Side-chain swaps in a minibinder against a bacterial PDZ domain

The site posed a problem of mixed chemistry: a binder had to cover nonpolar side chains and pair with exposed backbone while sitting among both acidic and basic groups. The target was a PDZ domain-containing protein from Candidatus Rokubacteria bacterium, possibly a single domain of it, and the binder had 94 residues. All structures and binding effects here were predicted rather than measured, and they may be mistaken.

Target sequence: MRLTSMPRAMVGERISAEFGFLLRDPEVQGGEATGRVGTTVPAIASVIRGGAADRAGLEAGDVILQINEQPVLSRDGAREALADASPERPLSLTVRRGGSRLSVTLPSP

Starting binder: MPIRIDLRDGELHVRVRAAGLSREARRVLKRSFRRSVREMRREAGRRGLRVYMEVDDRGPEPEIDIIVPKSFRFPLFRALQEADDALRRFLAAQ

Folding the sequences together gives this model.
């Protein structure tokens, strides 16, 4: 086993996978990874049907506004907030879907 | 790339619909998924678990089917991201 620890960004992505949702990948924007376009929106790309996120009503296309008690403004911010969460506790999200704000609580997976 | 992921009986059943993609674009997806599945199979084998992949590239609705244990949620999501990224880079270069 390697002694290298997992970066916090990957910890956050692991937490979202445990809850059954995937954040949209920013690296496909415009063929150039500038960080200005495609890296700021904390949107959901996919939801596992039958998983915790799906059962709570989370949908692909939702834009995350808050994770637990932390407002998020970017994909990186969302990954950082997720890195502080635990798969052993419910995860609270506030999302924007179209013109509406929705609060959902994802049960522990 | 249209993807459906279902959790059933402790397994993730992934269906990737490749309809509307050129033969070359489908080849890009297949190559990416084969690489990722090979990696997941090695890890799964150490734990006595199985990973399945089937490609239906004949007929009018080509698709790729992947089944992994639910403990492989994270490696699966990374595989999906890698495949989508490879496809988008290929299409942007057309």
């Amino acid at each position: 086993m390697r002694l290298t620890s997992m970066p916090r960004a990957m910890v956050g992505e692991r937490i979202s996978a445990e809850f059954g949702f995937l954040l949209r990948d920013p690296e496909v924007q415009g063929g150039e990874a500038t960080g200005r376009v495609g890296t700021t929106v904390p949107a959901i790309a996919s939801v596992i049907r039958g998983g915790a996120a799906d059962r709570a009503g989370l949908e692909a296309g939702d834009v995350i506004l808050q994770i637990n008690e932390q407002p998020v403004l970017s994909r990186d911010g969302a990954r950082e907030a997720l890195a502080d969460a635990s798969p052993e506790r419910p995860l609270s999200l506030t999302v924007r879907r179209g013109g509406s704000r929705l609060s959902v609580t994802l049960p522990s997976p | 790339m249209p993807i459906r992921i279902d959790l059933r009986d402790g397994e993730l059943h992934v269906r990737v619909r490749a309809a509307g993609l050129s033969r070359e674009a489908r080849r890009v997806l297949k190559r990416s998924f084969r690489r990722s599945v090979r990696e997941m199979r090695r890890e799964a084998g150490r734990r006595g678990l199985r990973v399945y992949m089937e490609v239906d590239d004949r007929g009018p609705e080509p698709e790729i089917d992947i089944i992994v244990p639910k403990s492989f949620r994270f490696p699966l999501f990374r595989a999906l991201q890698e495949a989508d990224d490879a496809l988008r880079r290929f299409l942007a270069a057309q």

At the start, the binder's first strand ran along the target's Ile48 to Gly50 loop, with binder Ile5 and Leu7 hydrogen-bonding backbone to backbone with target Arg49. From the binder's second helix, Phe74 lay against the target helix bearing Met10, Glu13 and Arg14, while Phe77 met target Ala17, Phe21, Leu22 and Ile48. Each candidate was compared with the baseline, the best design up to that point.

D84E, in the binder's second helix, was computed to be favorable. Asp84 had made no steady contact with the target, whereas the longer glutamate just grazed target Val28. Extra reach with the same charge may have helped, though so light a touch explained little. This candidate became the baseline.

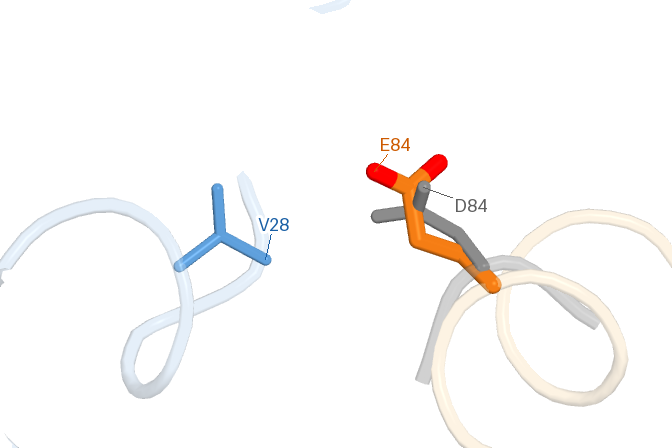
D84E near target Val28, with the old side chain in gray, the new one in orange and target residues in blue. Here and below, any dashes link polar atoms that lie close in one sampled model; only those that persist from model to model count as bonds in the text.

A19P, in a binder loop, was expected to leave affinity about unchanged. Neither residue engaged the target. Elsewhere, binder Gln81 gained a hydrogen bond to target Asp25 without evident benefit, and the swap was not kept.

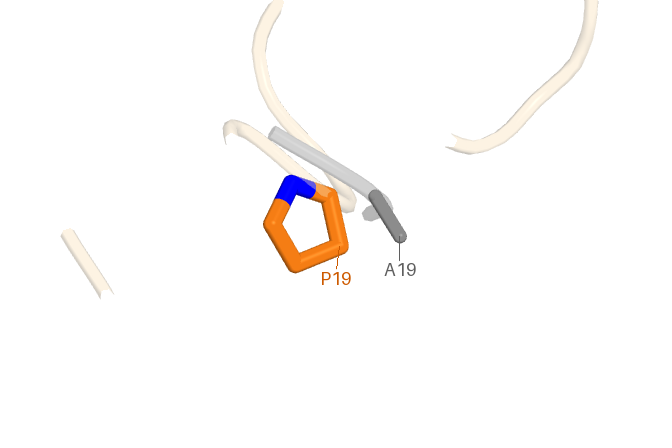
A19P, with no target residue close enough to draw.

R88A, in the second helix, was computed to be strongly unfavorable. Arg88 had rested against target Glu27, and with alanine the binder could not be placed with confidence. A long, positive side chain probably suited this acidic loop in a way that a methyl group could not.

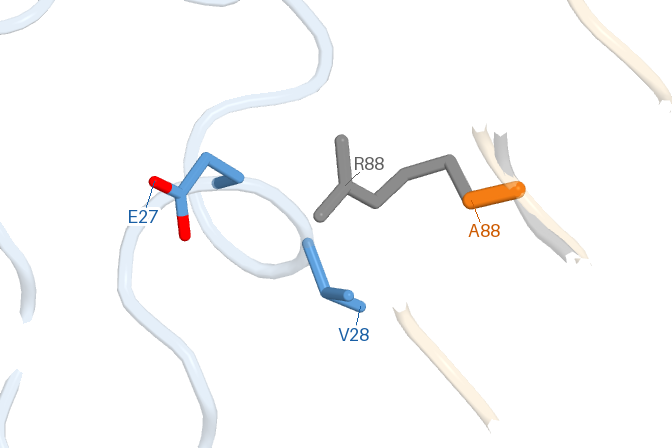
R88A laid onto the earlier pose, with target Glu27 and Val28.

P2H, near the binder's amino terminus, was expected to reduce affinity. Neither proline nor histidine held a contact with the target, so the interface offered no explanation. Pro2 stayed.

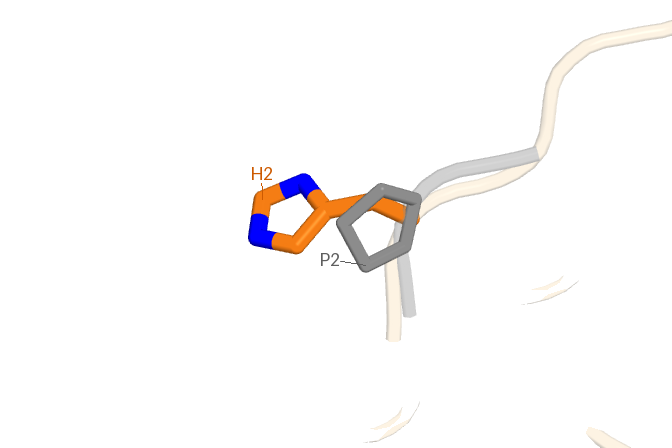
P2H, with no target residue within drawing range.

For R4K, in the first strand, the computed effect was very unfavorable. Arg4 had lain against target Arg49 despite their like charges, and the lysine variant had no reliable pose. Flat guanidinium groups can stack on one another, so lysine may have kept the repulsion while losing the compensating fit.

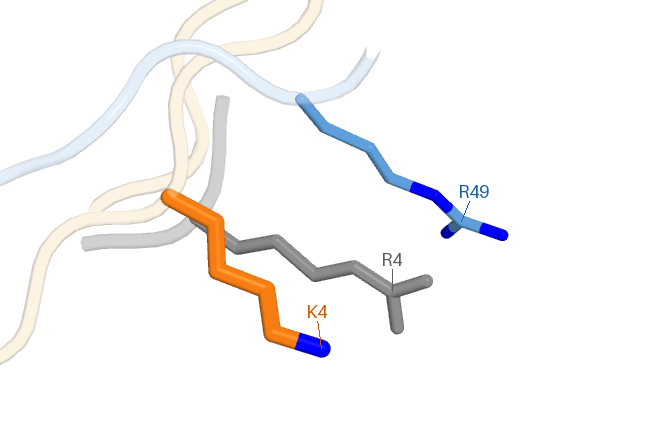
R4K beside target Arg49.

R73L, in the second helix, was expected to reduce affinity sharply. Arg73 had touched target Ala17, Glu18 and Ile48 and formed a salt bridge with Glu18. Leucine could offer only nonpolar contact, and the binder's position became uncertain, although this candidate alone could not show which feature of arginine mattered.

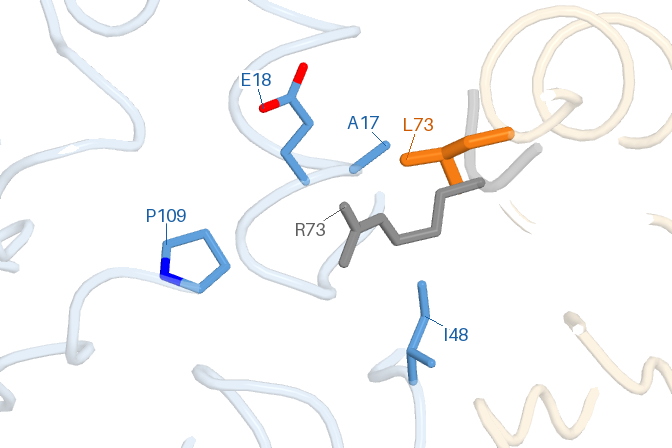
R73L with target Ala17, Glu18, Ile48 and Pro109.

F77W, one turn along that helix, was computed to be highly unfavorable. Phe77 had nestled among target Ala17, Phe21, Leu22 and Ile48, while tryptophan gave no dependable complex. Its larger ring system was probably too bulky for that nonpolar patch.

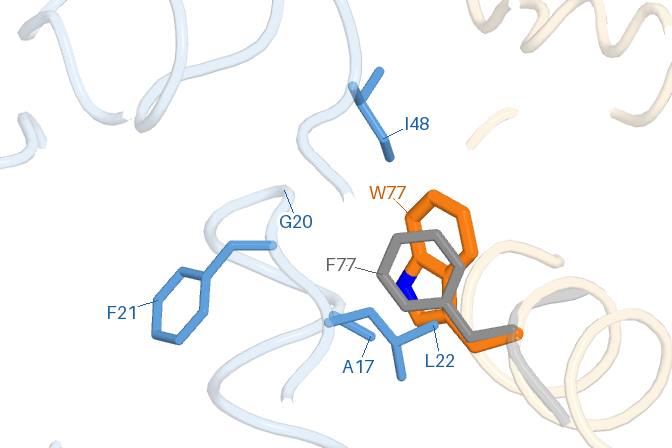
F77W overlaid on the earlier pose, with target Ala17, Phe21, Leu22 and Ile48.

With L7A, in the first strand, a large reduction in affinity was expected. Leu7 had hydrogen-bonded to the backbone of target Arg49 and leaned on Gly50, and the alanine variant could not be positioned reliably. Alanine retains the same backbone groups, so the leucine side chain presumably supplied packing or steadied the strand.

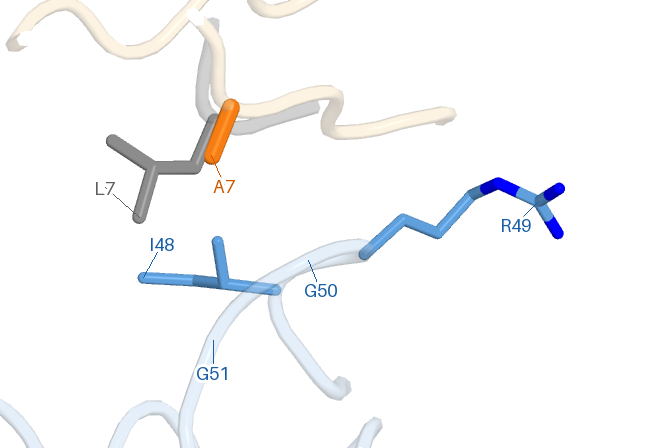
L7A laid onto the earlier pose, with target Ile48 through Gly51.

R78V, in the second helix, was computed to be markedly unfavorable. Arg78 had formed a salt bridge with target Glu13, and valine made no lasting contact. The lost ion pair may have contributed, as may valine's poor fit to helical backbones, but the swap did not separate the two.

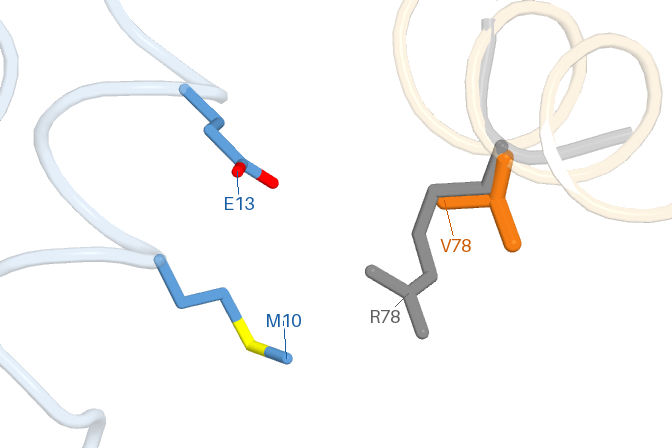
R78V with target Met10 and Glu13.

R73V, again in the second helix, was computed to be roughly neutral. Valine touched only target Ala17, giving up arginine's contact with Ile48 and its salt bridge with Glu18. That bridge therefore looked dispensable, and the contacts did not explain why valine was tolerated when leucine was not. The baseline kept Arg73.

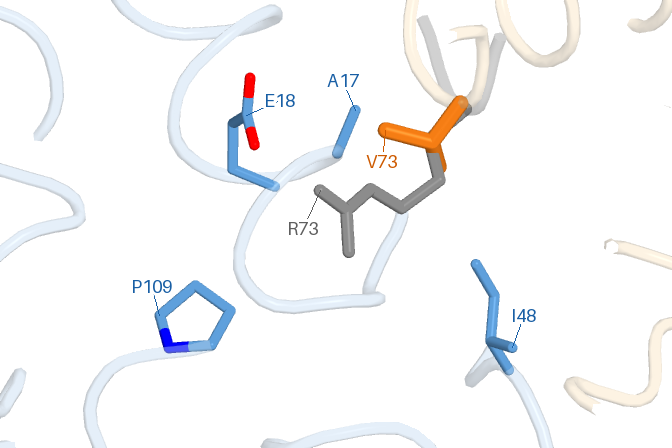
R73V with target Ala17, Glu18, Ile48 and Pro109.

K70D, in the loop before the second helix, was expected to enhance affinity. Neither residue contacted the target, but nearby interactions changed. Binder Arg73 gained a hydrogen bond to the backbone of target Ala17 and lost its salt bridge with Glu18. Binder Phe74 left target Ala17, and binder Arg78 lost its bridge with target Glu13. The benefit seemed indirect, perhaps because a negative charge favors the start of a helix or helped orient Arg73. The baseline now carried D84E+K70D.

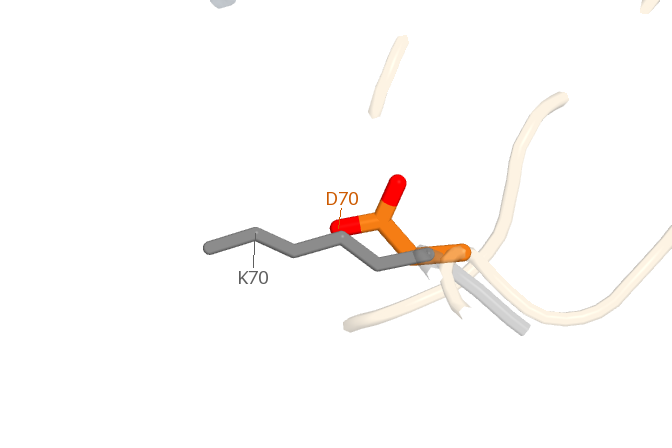
K70D, with no target residue near enough to show.

L12F, in the second strand, was computed to be strongly unfavorable. Leu12 had sat against target Ile48, and phenylalanine left the binding mode unresolved. A rigid ring probably crowded a spot that binder Ile5 and Phe77 also approached.

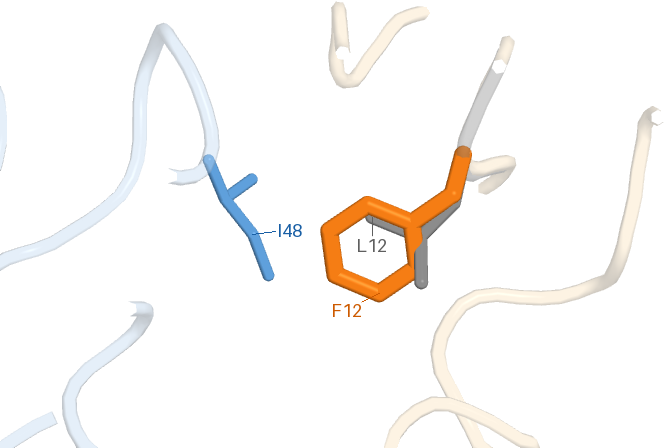
L12F superimposed on the earlier pose, with target Ile48.

Q81N, in the second helix, was expected to reduce affinity greatly. Gln81 had lain on target Leu22. The binder now adopted a different pose, in which Asn81 touched target Ile48 and Arg49 and hydrogen-bonded to the backbone of Val47 and Arg49. These bonds belonged to a poorer arrangement, and glutamine's extra methylene may have helped hold the original one.

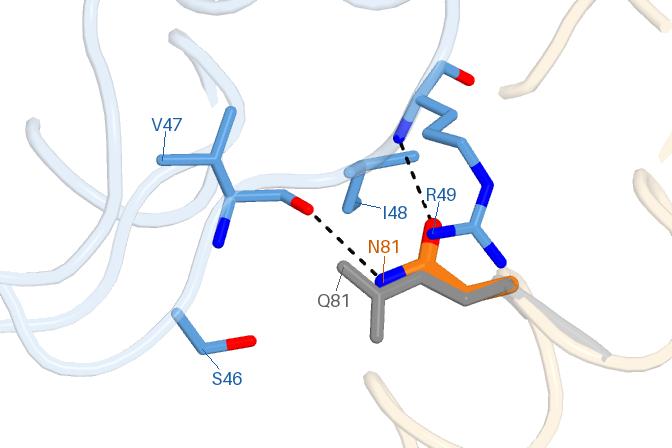
Q81N with target Ser46 through Arg49, the old binder laid onto the new pose.

For H13Y, in the second strand, the computed outcome was very unfavorable. Neither side chain had a steady target contact, yet the pose shifted. Binder Asp85 moved away from the like charge of target Asp25, which should if anything have helped, so the contacts left the loss unexplained.

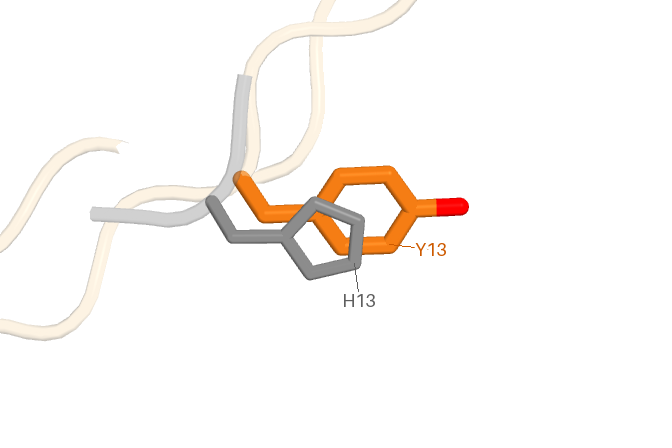
H13Y, with no target residue close enough to draw.

R73I, in the second helix, was expected to reduce affinity steeply. In this baseline, Arg73 hydrogen-bonded to the backbone of target Ala17 and Glu18 and touched Ala17 and Ile48. Isoleucine gave no trustworthy pose. Its side chain cannot make those bonds, but neither could valine's, which had been tolerated before K70D, so size or the changed background may also have mattered.

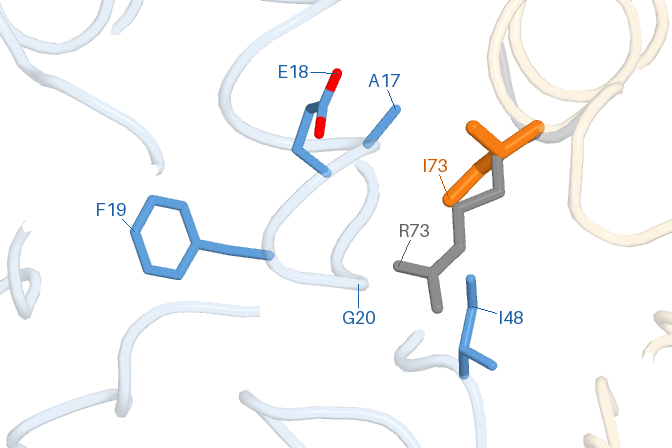
R73I laid onto the earlier pose, with target Ala17 through Gly20 and Ile48.

K30E, in the first helix, was computed to make little difference. The position stayed clear of the target with either charge, and Lys30 was retained.

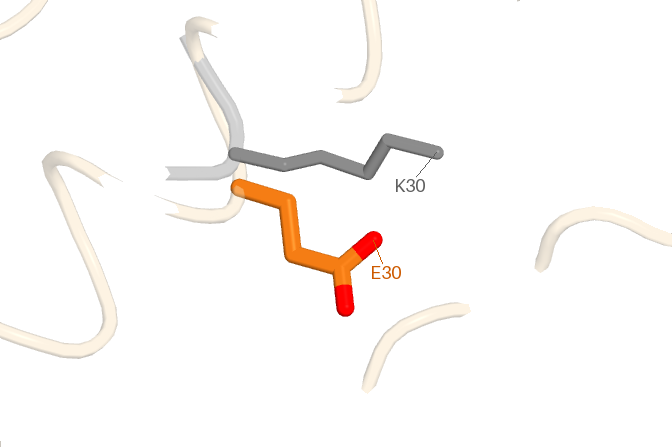
K30E, with no target residue in drawing range.

P75E, early in the second helix, was expected to have little effect on affinity. Although it adjoined binder Phe74, neither proline nor glutamate engaged the target, and the baseline stood.

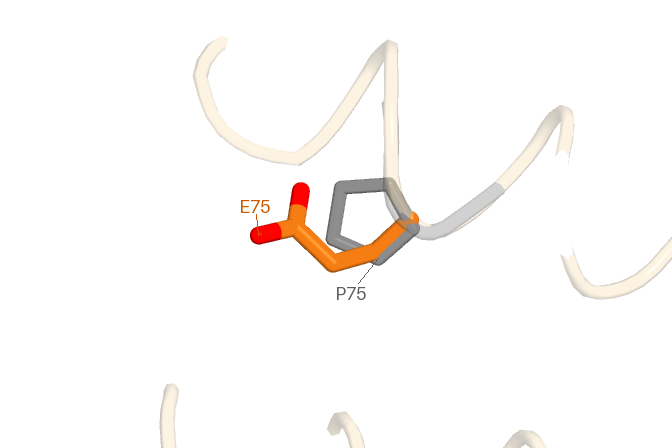
P75E, with no target residue close enough to show.

E84K, in the second helix, was computed to be unfavorable. Glu84 by now rested on target Asp25, and lysine turned that contact into a salt bridge. Meanwhile, binder Gln81 gained a hydrogen bond to Asp25 and lost contact with target Leu22. The new polar interactions, probably exposed to water, may not have repaid the lost packing.

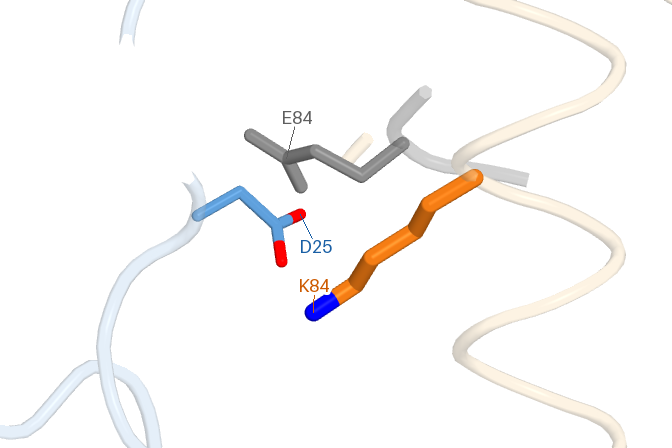
E84K beside target Asp25.

R73Q, in the same helix, was expected to reduce affinity severely. Arginine's hold on the backbone of target Ala17 and Glu18, and on Ile48, gave way to an uncertain placement. Glutamine can donate hydrogen bonds, so polarity alone was apparently insufficient, and no simple rule covered all the replacements here.

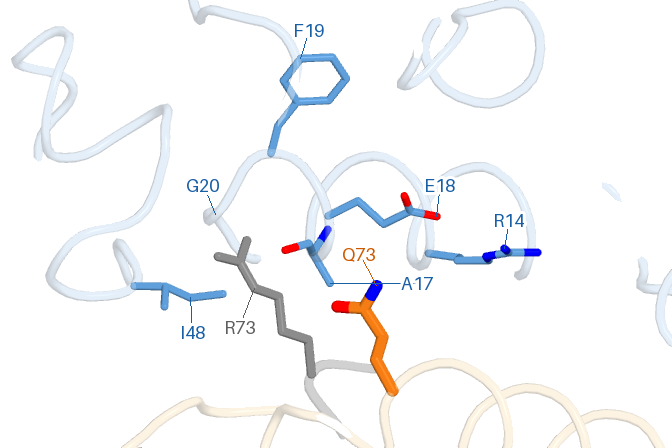
R73Q with target Arg14, Ala17 through Gly20 and Ile48.

The best design overall was D84E+K70D. It was computed to be far more favorable than the start, with a confidently modelled interface.

Final binder: MPIRIDLRDGELHVRVRAAGLSREARRVLKRSFRRSVREMRREAGRRGLRVYMEVDDRGPEPEIDIIVPDSFRFPLFRALQEAEDALRRFLAAQ

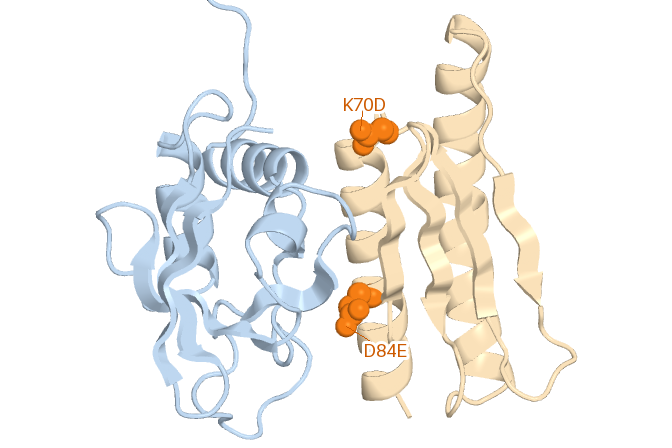
The whole final complex, with the target in pale blue, the binder in pale orange and the side chains that differ from the start as orange spheres.

The predictions favored a binder strand paired with the backbone of target Arg49 through Ile5 and Leu7, with arginine at position 4 alongside it and full-sized leucine at 7. Around target Ile48, they favored leucine at binder position 12 and phenylalanine at 77 over larger rings. Binder Phe74 covered target Met10, Glu13 and Arg14, though it was never varied. Arginine at 73 reached the target backbone at Ala17 and Glu18, and only valine matched it, in an earlier baseline.

Toward the target's acidic loop, the preferred binder residues were long and polar: Gln81 on target Leu22, with Glu84 and Arg88 finally on target Asp25. Away from direct contact, the predictions favored Asp70 and the retention of Pro2, His13 and Arg78. They argued against shortening the contact residues at 7, 81 and 88, enlarging the nonpolar ones at 12 and 77, or assuming that an added salt bridge would improve binding.